Client: How does a nanobody grip a surface where exposed valines sit among hydroxyl groups, backbone polar atoms and an arginine? That is the problem posed by a response regulator from Corynebacterium cystitidis.

The target, possibly one domain of the protein: MPIRVASVDDHSVTSVGIRTLLEDPSESVLVAAHSTVPDLLNDHQIGPIDVVLLDLRLNDGSDPYVNVQSLMEAGLKVVIYSSLESPYLLRRVLRSGVNGVLRKTVSAQVLREAILCAHAGHVYASAE

The starting nanobody: QVKLEESGGGLVQAGGSLRLSCAASGRTFSEYEFGWFRQTPGKERELVAAIDTGGRILHYADSVKGRFTISRDNAKSTVYLQMNSLKPEDTAVYYCAAWRKLSVDVYWGPGTQVTVSS

A model of the two together, with the target as the first chain:
């Protein structure tokens, strides 16, 4: 069964980009896109989610650390997928125990590897 | 529920211009955001430009900023990509894509070849 991936990002073009990078639907598939963490967690129609690609800076004013905690408390594997790099914010998020941190510029291969690694319960490390 | 057809591709000399068109048929053009993607053999599909429902620019790739312009004409249900100052590196199959905000569904056209000769 493919890994079921959701995105949380308030820029809808992000979900289109993710879909184009997940080239093998038998391996992983983007099943949901939401603009906030509460919207994802309250979406009871999408079925189980394995991995969440989470943007750190959302327009709902939410705290990125709280967002990560909420997803992890729901039993989800979390990979950060963001265009912004703040050393302070990244340190806070890494202490939270996320399964990876990726920039939105990573290759399809890196995204695929991070999703597979996160689904297996590990922390993904990449040169990118 | 939207069907896309690209046109305007072809062979052009470096430094030249082309205008790609993406005709959309089906329901409610105004509800869609649109993008142009390009792909060369052996490479991943690259987002080139994107435009929201209201005509605001969502994205330009760094490699095309200042040279390419995305636009939409709701009356003609058509999205355009004006490509100026073309370089051989711009050679690719160009795809039009449409999506509703926050949907995982993406509708693609069949693509149009752009070839830029030196």
């Amino acid at each position: 069964m493919p890994i079921r991936v959701a995105s949380v990002d308030d820029h809808s073009v992000t979900s289109v980009g993710i879909r184009t990078l997940l080239e093998d639907p038998s391996e992983s598939v983007l099943v949901a896109a939401h603009s906030t963490v509460p919207d994802l967690l309250n979406d009871h129609q999408i079925g189980p989610i394995d991995v969440v690609l989470l943007d750190l800076r959302l327009n709902d004013g939410s705290d990125p650390y709280v967002n990560v905690q909420s997803l992890m408390e729901a039993g989800l594997k979390v990979v950060i997928y963001s265009s912004l790099e703040s050393p302070y914010l990244l340190r806070r998020v890494l202490r939270s125990g996320v399964n990876g941190v990726l920039r939105k510029t990573v290759s399809a291969q890196v995204l695929r590897e991070a999703i597979l690694c996160a689904h297996a319960g590990h922390v993904y490390a990449s040169a990118e | 529920q939207v069907k896309l057809e690209e046109s305007g591709g072809g062979l052009v000399q470096a430094g030249g211009s082309l205008r790609l068109s993406c005709a959309a048929s089906g329901r409610t053009f105004s509800e869609y955001e649109f993008g142009w993607f390009r792909q060369t053999p052996g490479k991943e599909r690259e987002l080139v430009a994107a435009i929201d429902t209201g005509g605001r620019i969502l994205h330009y790739a760094d490699s095309v900023k200042g040279r390419f312009t995305i636009s939409r004409d709701n009356a003609k249900s058509t999205v355009y990509l004006q490509m100026n100052s073309l370089k051989p590196e711009d050679t690719a199959v160009y795809y039009c894509a449409a999506w509703r905000k926050l949907s995982v569904d993406v509708y693609w056209g069949p693509g149009t070849q752009v070839t830029v000769s030196s």

Consultant: Every structure and outcome here is a computed view of the interface, not a laboratory measurement. Numbering is sequential along each chain, with no antibody scheme.

Initially, binder W99 rests on the target's helical V13 and V16, binder F37 and V106 also meet V16, and binder W108 covers target T20. Binder E33 hydrogen-bonds to target S12, and binder E44 to the backbone of target A108.

Client: What happens with E33L in the binder's CDR1, plus W99Y and V106Y in CDR3?

Consultant: Predicted affinity decreases sharply. The changes replace the partner of target S12 and two side chains covering target V16. The mutant cannot be placed reliably, and no single change can be blamed.

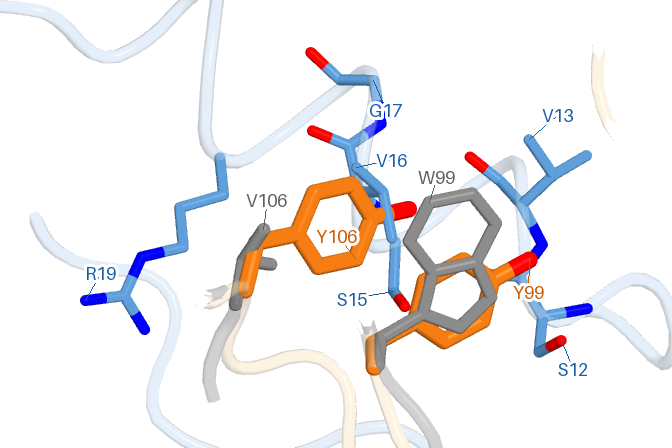
W99Y and V106Y overlaid on the parent's pose near target V13, V16 and R19, with old side chains gray, new ones orange and target residues blue. Here and below, any dashes link polar atoms that lie close in one sampled model; the text follows the consensus of the predictions, so the two can differ.

Client: And E33R alone?

Consultant: Again there is a large decrease in predicted affinity, with no dependable pose. Glutamate can accept a hydrogen bond from target S12, a role that the longer, positive arginine probably cannot fill.

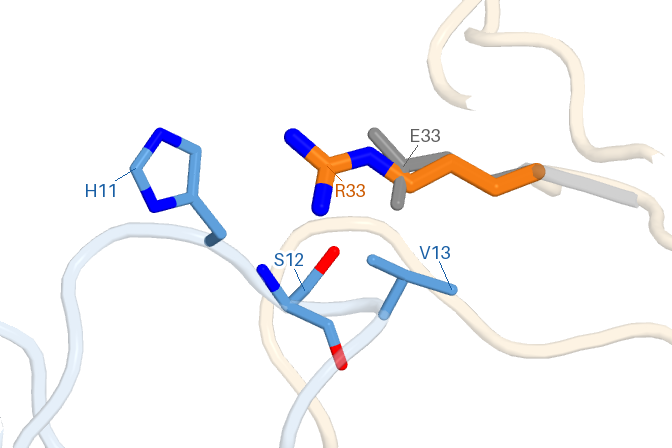
E33R overlaid on the parent's pose beside target H11, S12 and V13.

Client: What about E33S with K101D, V104L and V106S in CDR3?

Consultant: Predicted affinity decreases. In the parent, K101 grazes target S12, while V104 lies against target L30, V31 and A32 and makes a backbone hydrogen bond to target R19. The new contacts are uncertain, though the serines may be too short to replace E33 and too polar to replace V106.

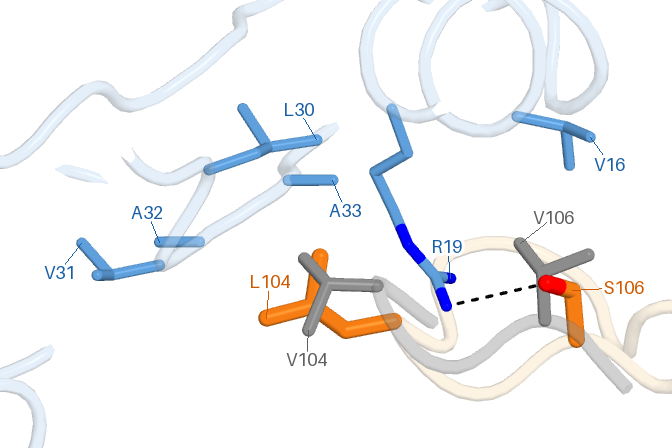
V104L and V106S with target V16, R19 and L30 through A33.

Client: How does S103G in CDR3 fare?

Consultant: It increases predicted affinity, and this mutant becomes the parent. Serine only brushes target S15; glycine brushes S15 and A33. Meanwhile, binder L58 gains contact with target V13 as W99 loses it. Glycine's backbone freedom may let the loop settle more comfortably.

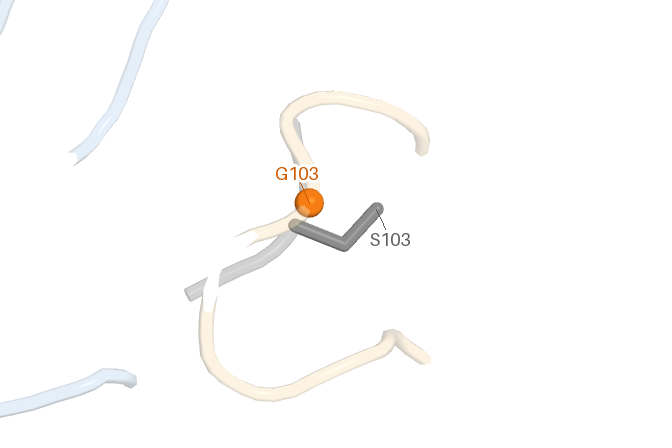
S103G, with no target residue close enough to draw.

Client: What does D105W do in that loop?

Consultant: Predicted affinity decreases steeply. Aspartate lightly touches target R19, whereas the tryptophan mutant has no settled position. Losing a negative charge near arginine could matter, as could the added bulk.

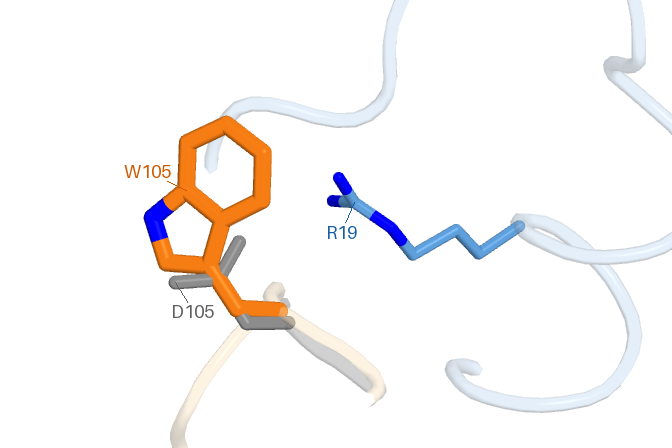
D105W beside target R19.

Client: And R56K in CDR2?

Consultant: Predicted affinity is essentially unchanged, so the parent stays. Neither positive side chain holds a steady contact with the target. The backbone bond from binder V104 to target R19 disappears without evident cost.

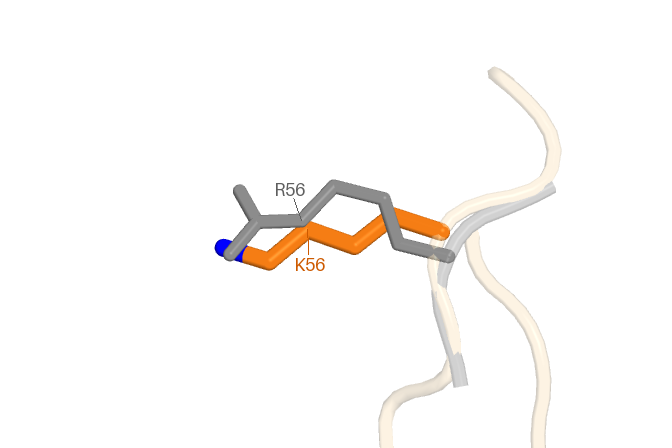
R56K, with no target residue within drawing range.

Client: Suppose L58V in CDR2 accompanies L102Y and V106I in CDR3?

Consultant: Predicted affinity holds about level, and the changes are not kept. Where L102 skims target A33, H34 and S35, tyrosine packs against them and S12. It also hydrogen-bonds to the target's D10 backbone and, through its own backbone, to S12. I106 meets target V16 and R19, as valine does. However, binder positions 58 and 47 both lose target V13, so gains and losses may cancel.

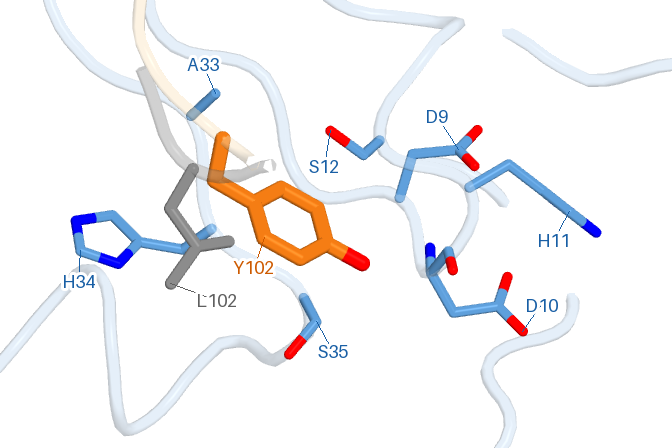
L102Y among target D10, S12, A33, H34 and S35.

Client: What comes of L58N, K101T, L102T and D105Y together?

Consultant: A large decrease in predicted affinity follows, and the binding geometry is unresolved. A polar amide replaces the leucine on target V13, and the charge near target R19 goes. Either could hurt, as could altering the light contacts at binder 101 and 102.

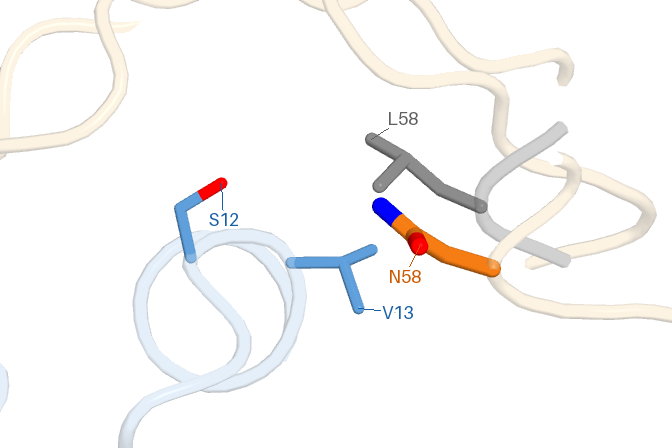
L58N near target S12 and V13.

Client: How about L58Y by itself?

Consultant: Predicted affinity decreases greatly. Leucine sits against target V13, but no trustworthy arrangement emerges with tyrosine. Its rigid ring may not fit that space.

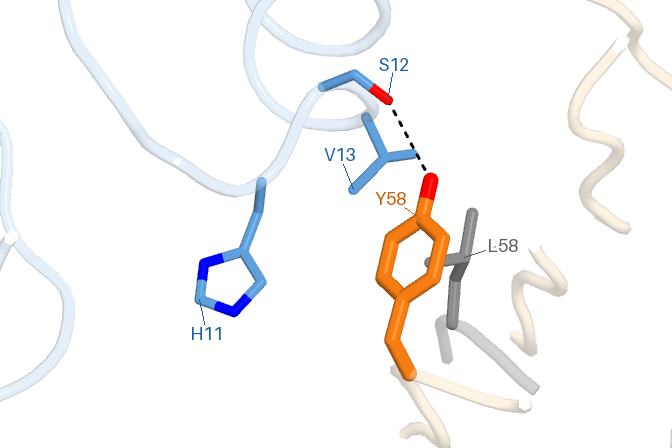
L58Y near target H11, S12 and V13.

Client: And L58W?

Consultant: This too decreases predicted affinity sharply and leaves the pose uncertain. Tryptophan offers ample nonpolar surface, so the contact with target V13 seems to depend on size and shape as well.

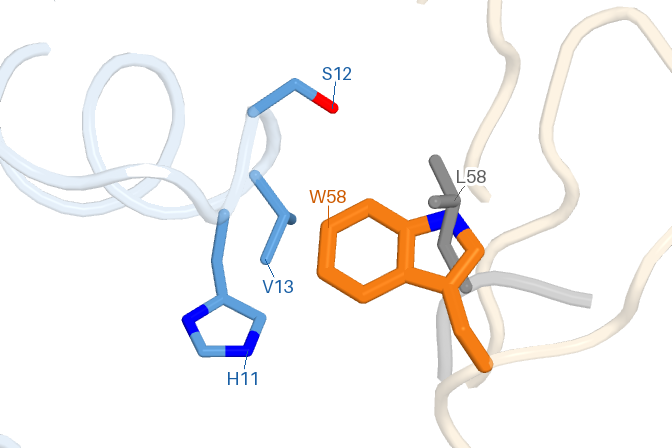
L58W alongside target H11, S12 and V13.

Client: What is the effect of L102M?

Consultant: Predicted affinity hardly moves, and the parent is retained. Flexible methionine settles against target H34 in place of leucine's glancing contacts, apparently adding little.

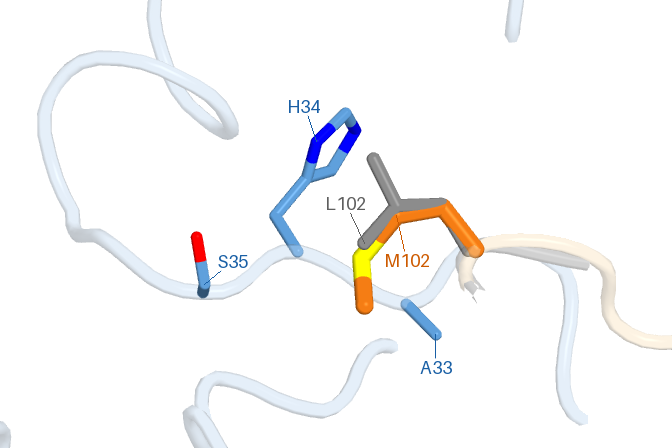
L102M with target A33, H34 and S35.

Client: What does E33L do on its own?

Consultant: It strongly decreases predicted affinity. Leucine's side chain cannot hydrogen-bond to target S12, and no reliable pose remains. Every mutant replacing E33 so far fares worse, suggesting that this polar contact anchors the interface.

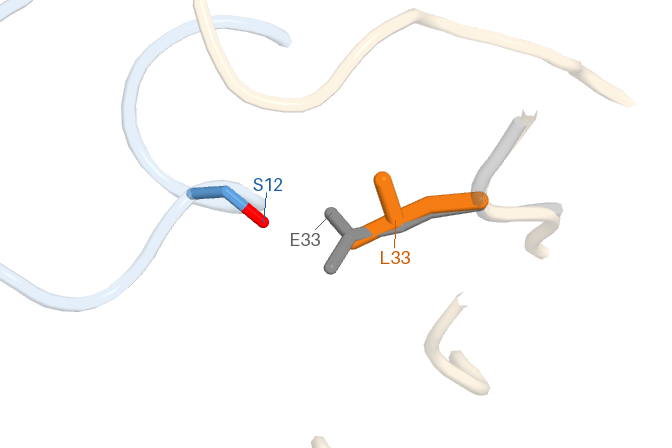
E33L beside target S12.

Client: What about A50K and L58A in CDR2, with L102M and D105N?

Consultant: Predicted affinity decreases by a wide margin, with the new contacts undefined. Lysine puts a long, charged chain where alanine just reaches target V13, L58A trims another V13 partner, and D105N removes the charge near target R19. L102M is neutral alone, so suspicion falls on those three.

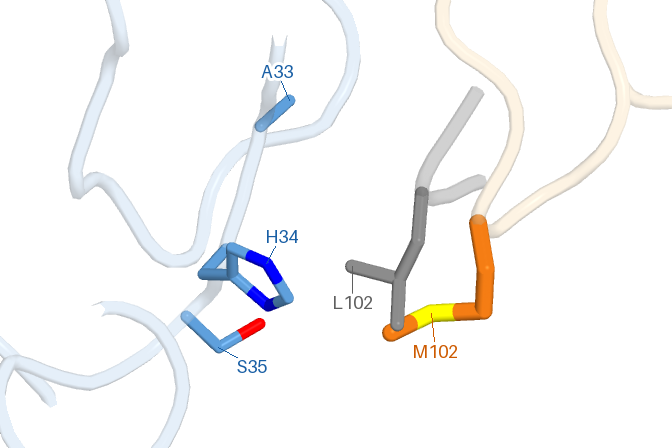
L102M overlaid on the parent's pose by target A33, H34 and S35.

Client: And R56K, L102Y and V106I combined?

Consultant: Predicted affinity increases, making this the new parent. Y102 hydrogen-bonds to the target's D10 backbone and lies against S12, A33 and S35, a largely polar patch that suits a ring bearing a hydroxyl. I106 keeps target V16 and R19, K56 has no steady partner, and binder L47 loses target V13. The similar mutant with L58V is neutral, so retaining leucine on V13 plausibly matters, although R56K also differs between them.

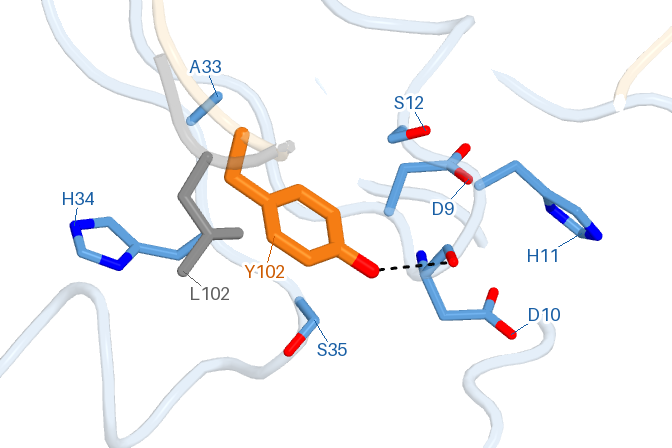
L102Y surrounded by target D9 through S12 and A33 through S35.

Client: How do Y32L in CDR1 and T53S, I57P and L58I in CDR2 turn out?

Consultant: Together they increase predicted affinity, and all are carried forward. Isoleucine preserves leucine's contact with target V13, and binder L47 regains its own. Positions 32, 53 and 57 have no stable target contact before or after. Proline might stiffen CDR2, but the contacts do not reveal which change helps.

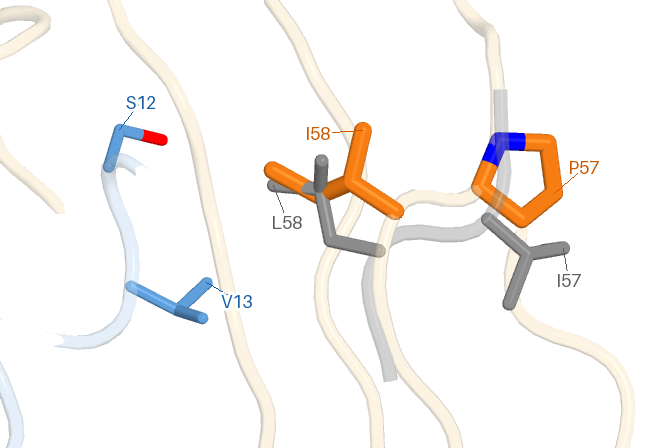
L58I and I57P with target S12 and V13.

Client: What happens with V104W in CDR3?

Consultant: Predicted affinity decreases markedly, so the parent stands. Tryptophan keeps valine's contacts with target L30, V31 and A32, adding packing and a backbone hydrogen bond to R19, while binder W99 regains target V13. Yet binder Y102 loses its bond to target D10 and its packing on S12 and A33. The larger ring probably shifts the loop at tyrosine's expense.

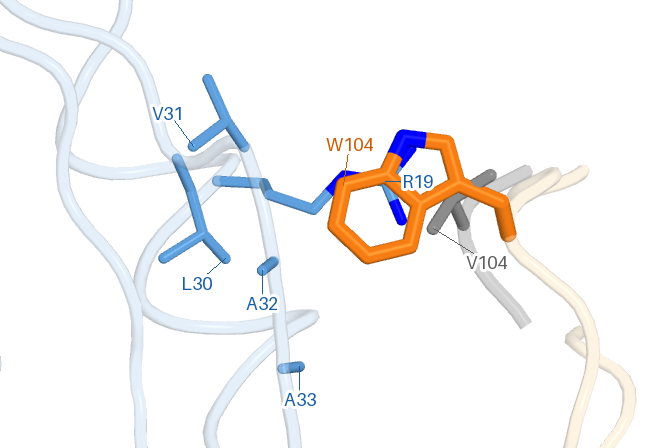
V104W near target R19 and L30 through A33, with the parent overlaid on the mutant's pose.

Client: Which design is best overall?

Consultant: The one carrying Y32L, T53S, R56K, I57P, L58I, L102Y, S103G and V106I. Its predicted affinity is far above the starting nanobody's, and its interface is modelled with moderate confidence.

Its sequence: QVKLEESGGGLVQAGGSLRLSCAASGRTFSELEFGWFRQTPGKERELVAAIDSGGKPIHYADSVKGRFTISRDNAKSTVYLQMNSLKPEDTAVYYCAAWRKYGVDIYWGPGTQVTVSS

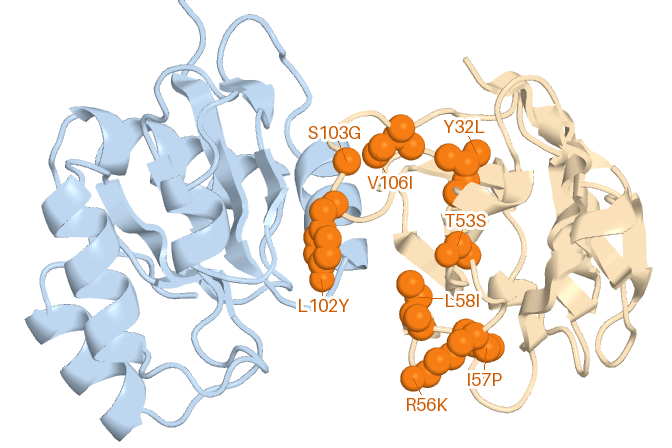
The whole final complex, with the target pale blue, the binder pale orange and side chains differing from the start as orange spheres.

Client: So what does this target want from a binder?

Consultant: The predictions favor nonpolar cover for the target helix: binder L47 and I58 on V13, binder F37, W99 and I106 on V16, and binder W108 on T20. Around that, they favor hydrogen bonds from binder E33 to target S12, and from binder E44 and Y102 to the target backbone at A108 and D10. The framework contacts are never varied, and Y102 and I106 appear only in combination.

In CDR3, they prefer glycine at 103, compact valine at 104 and aspartate at 105, near target R19. They argue against replacing E33, and against large aromatic side chains at 58, 104 or 105, even where a ring makes extra contacts of its own.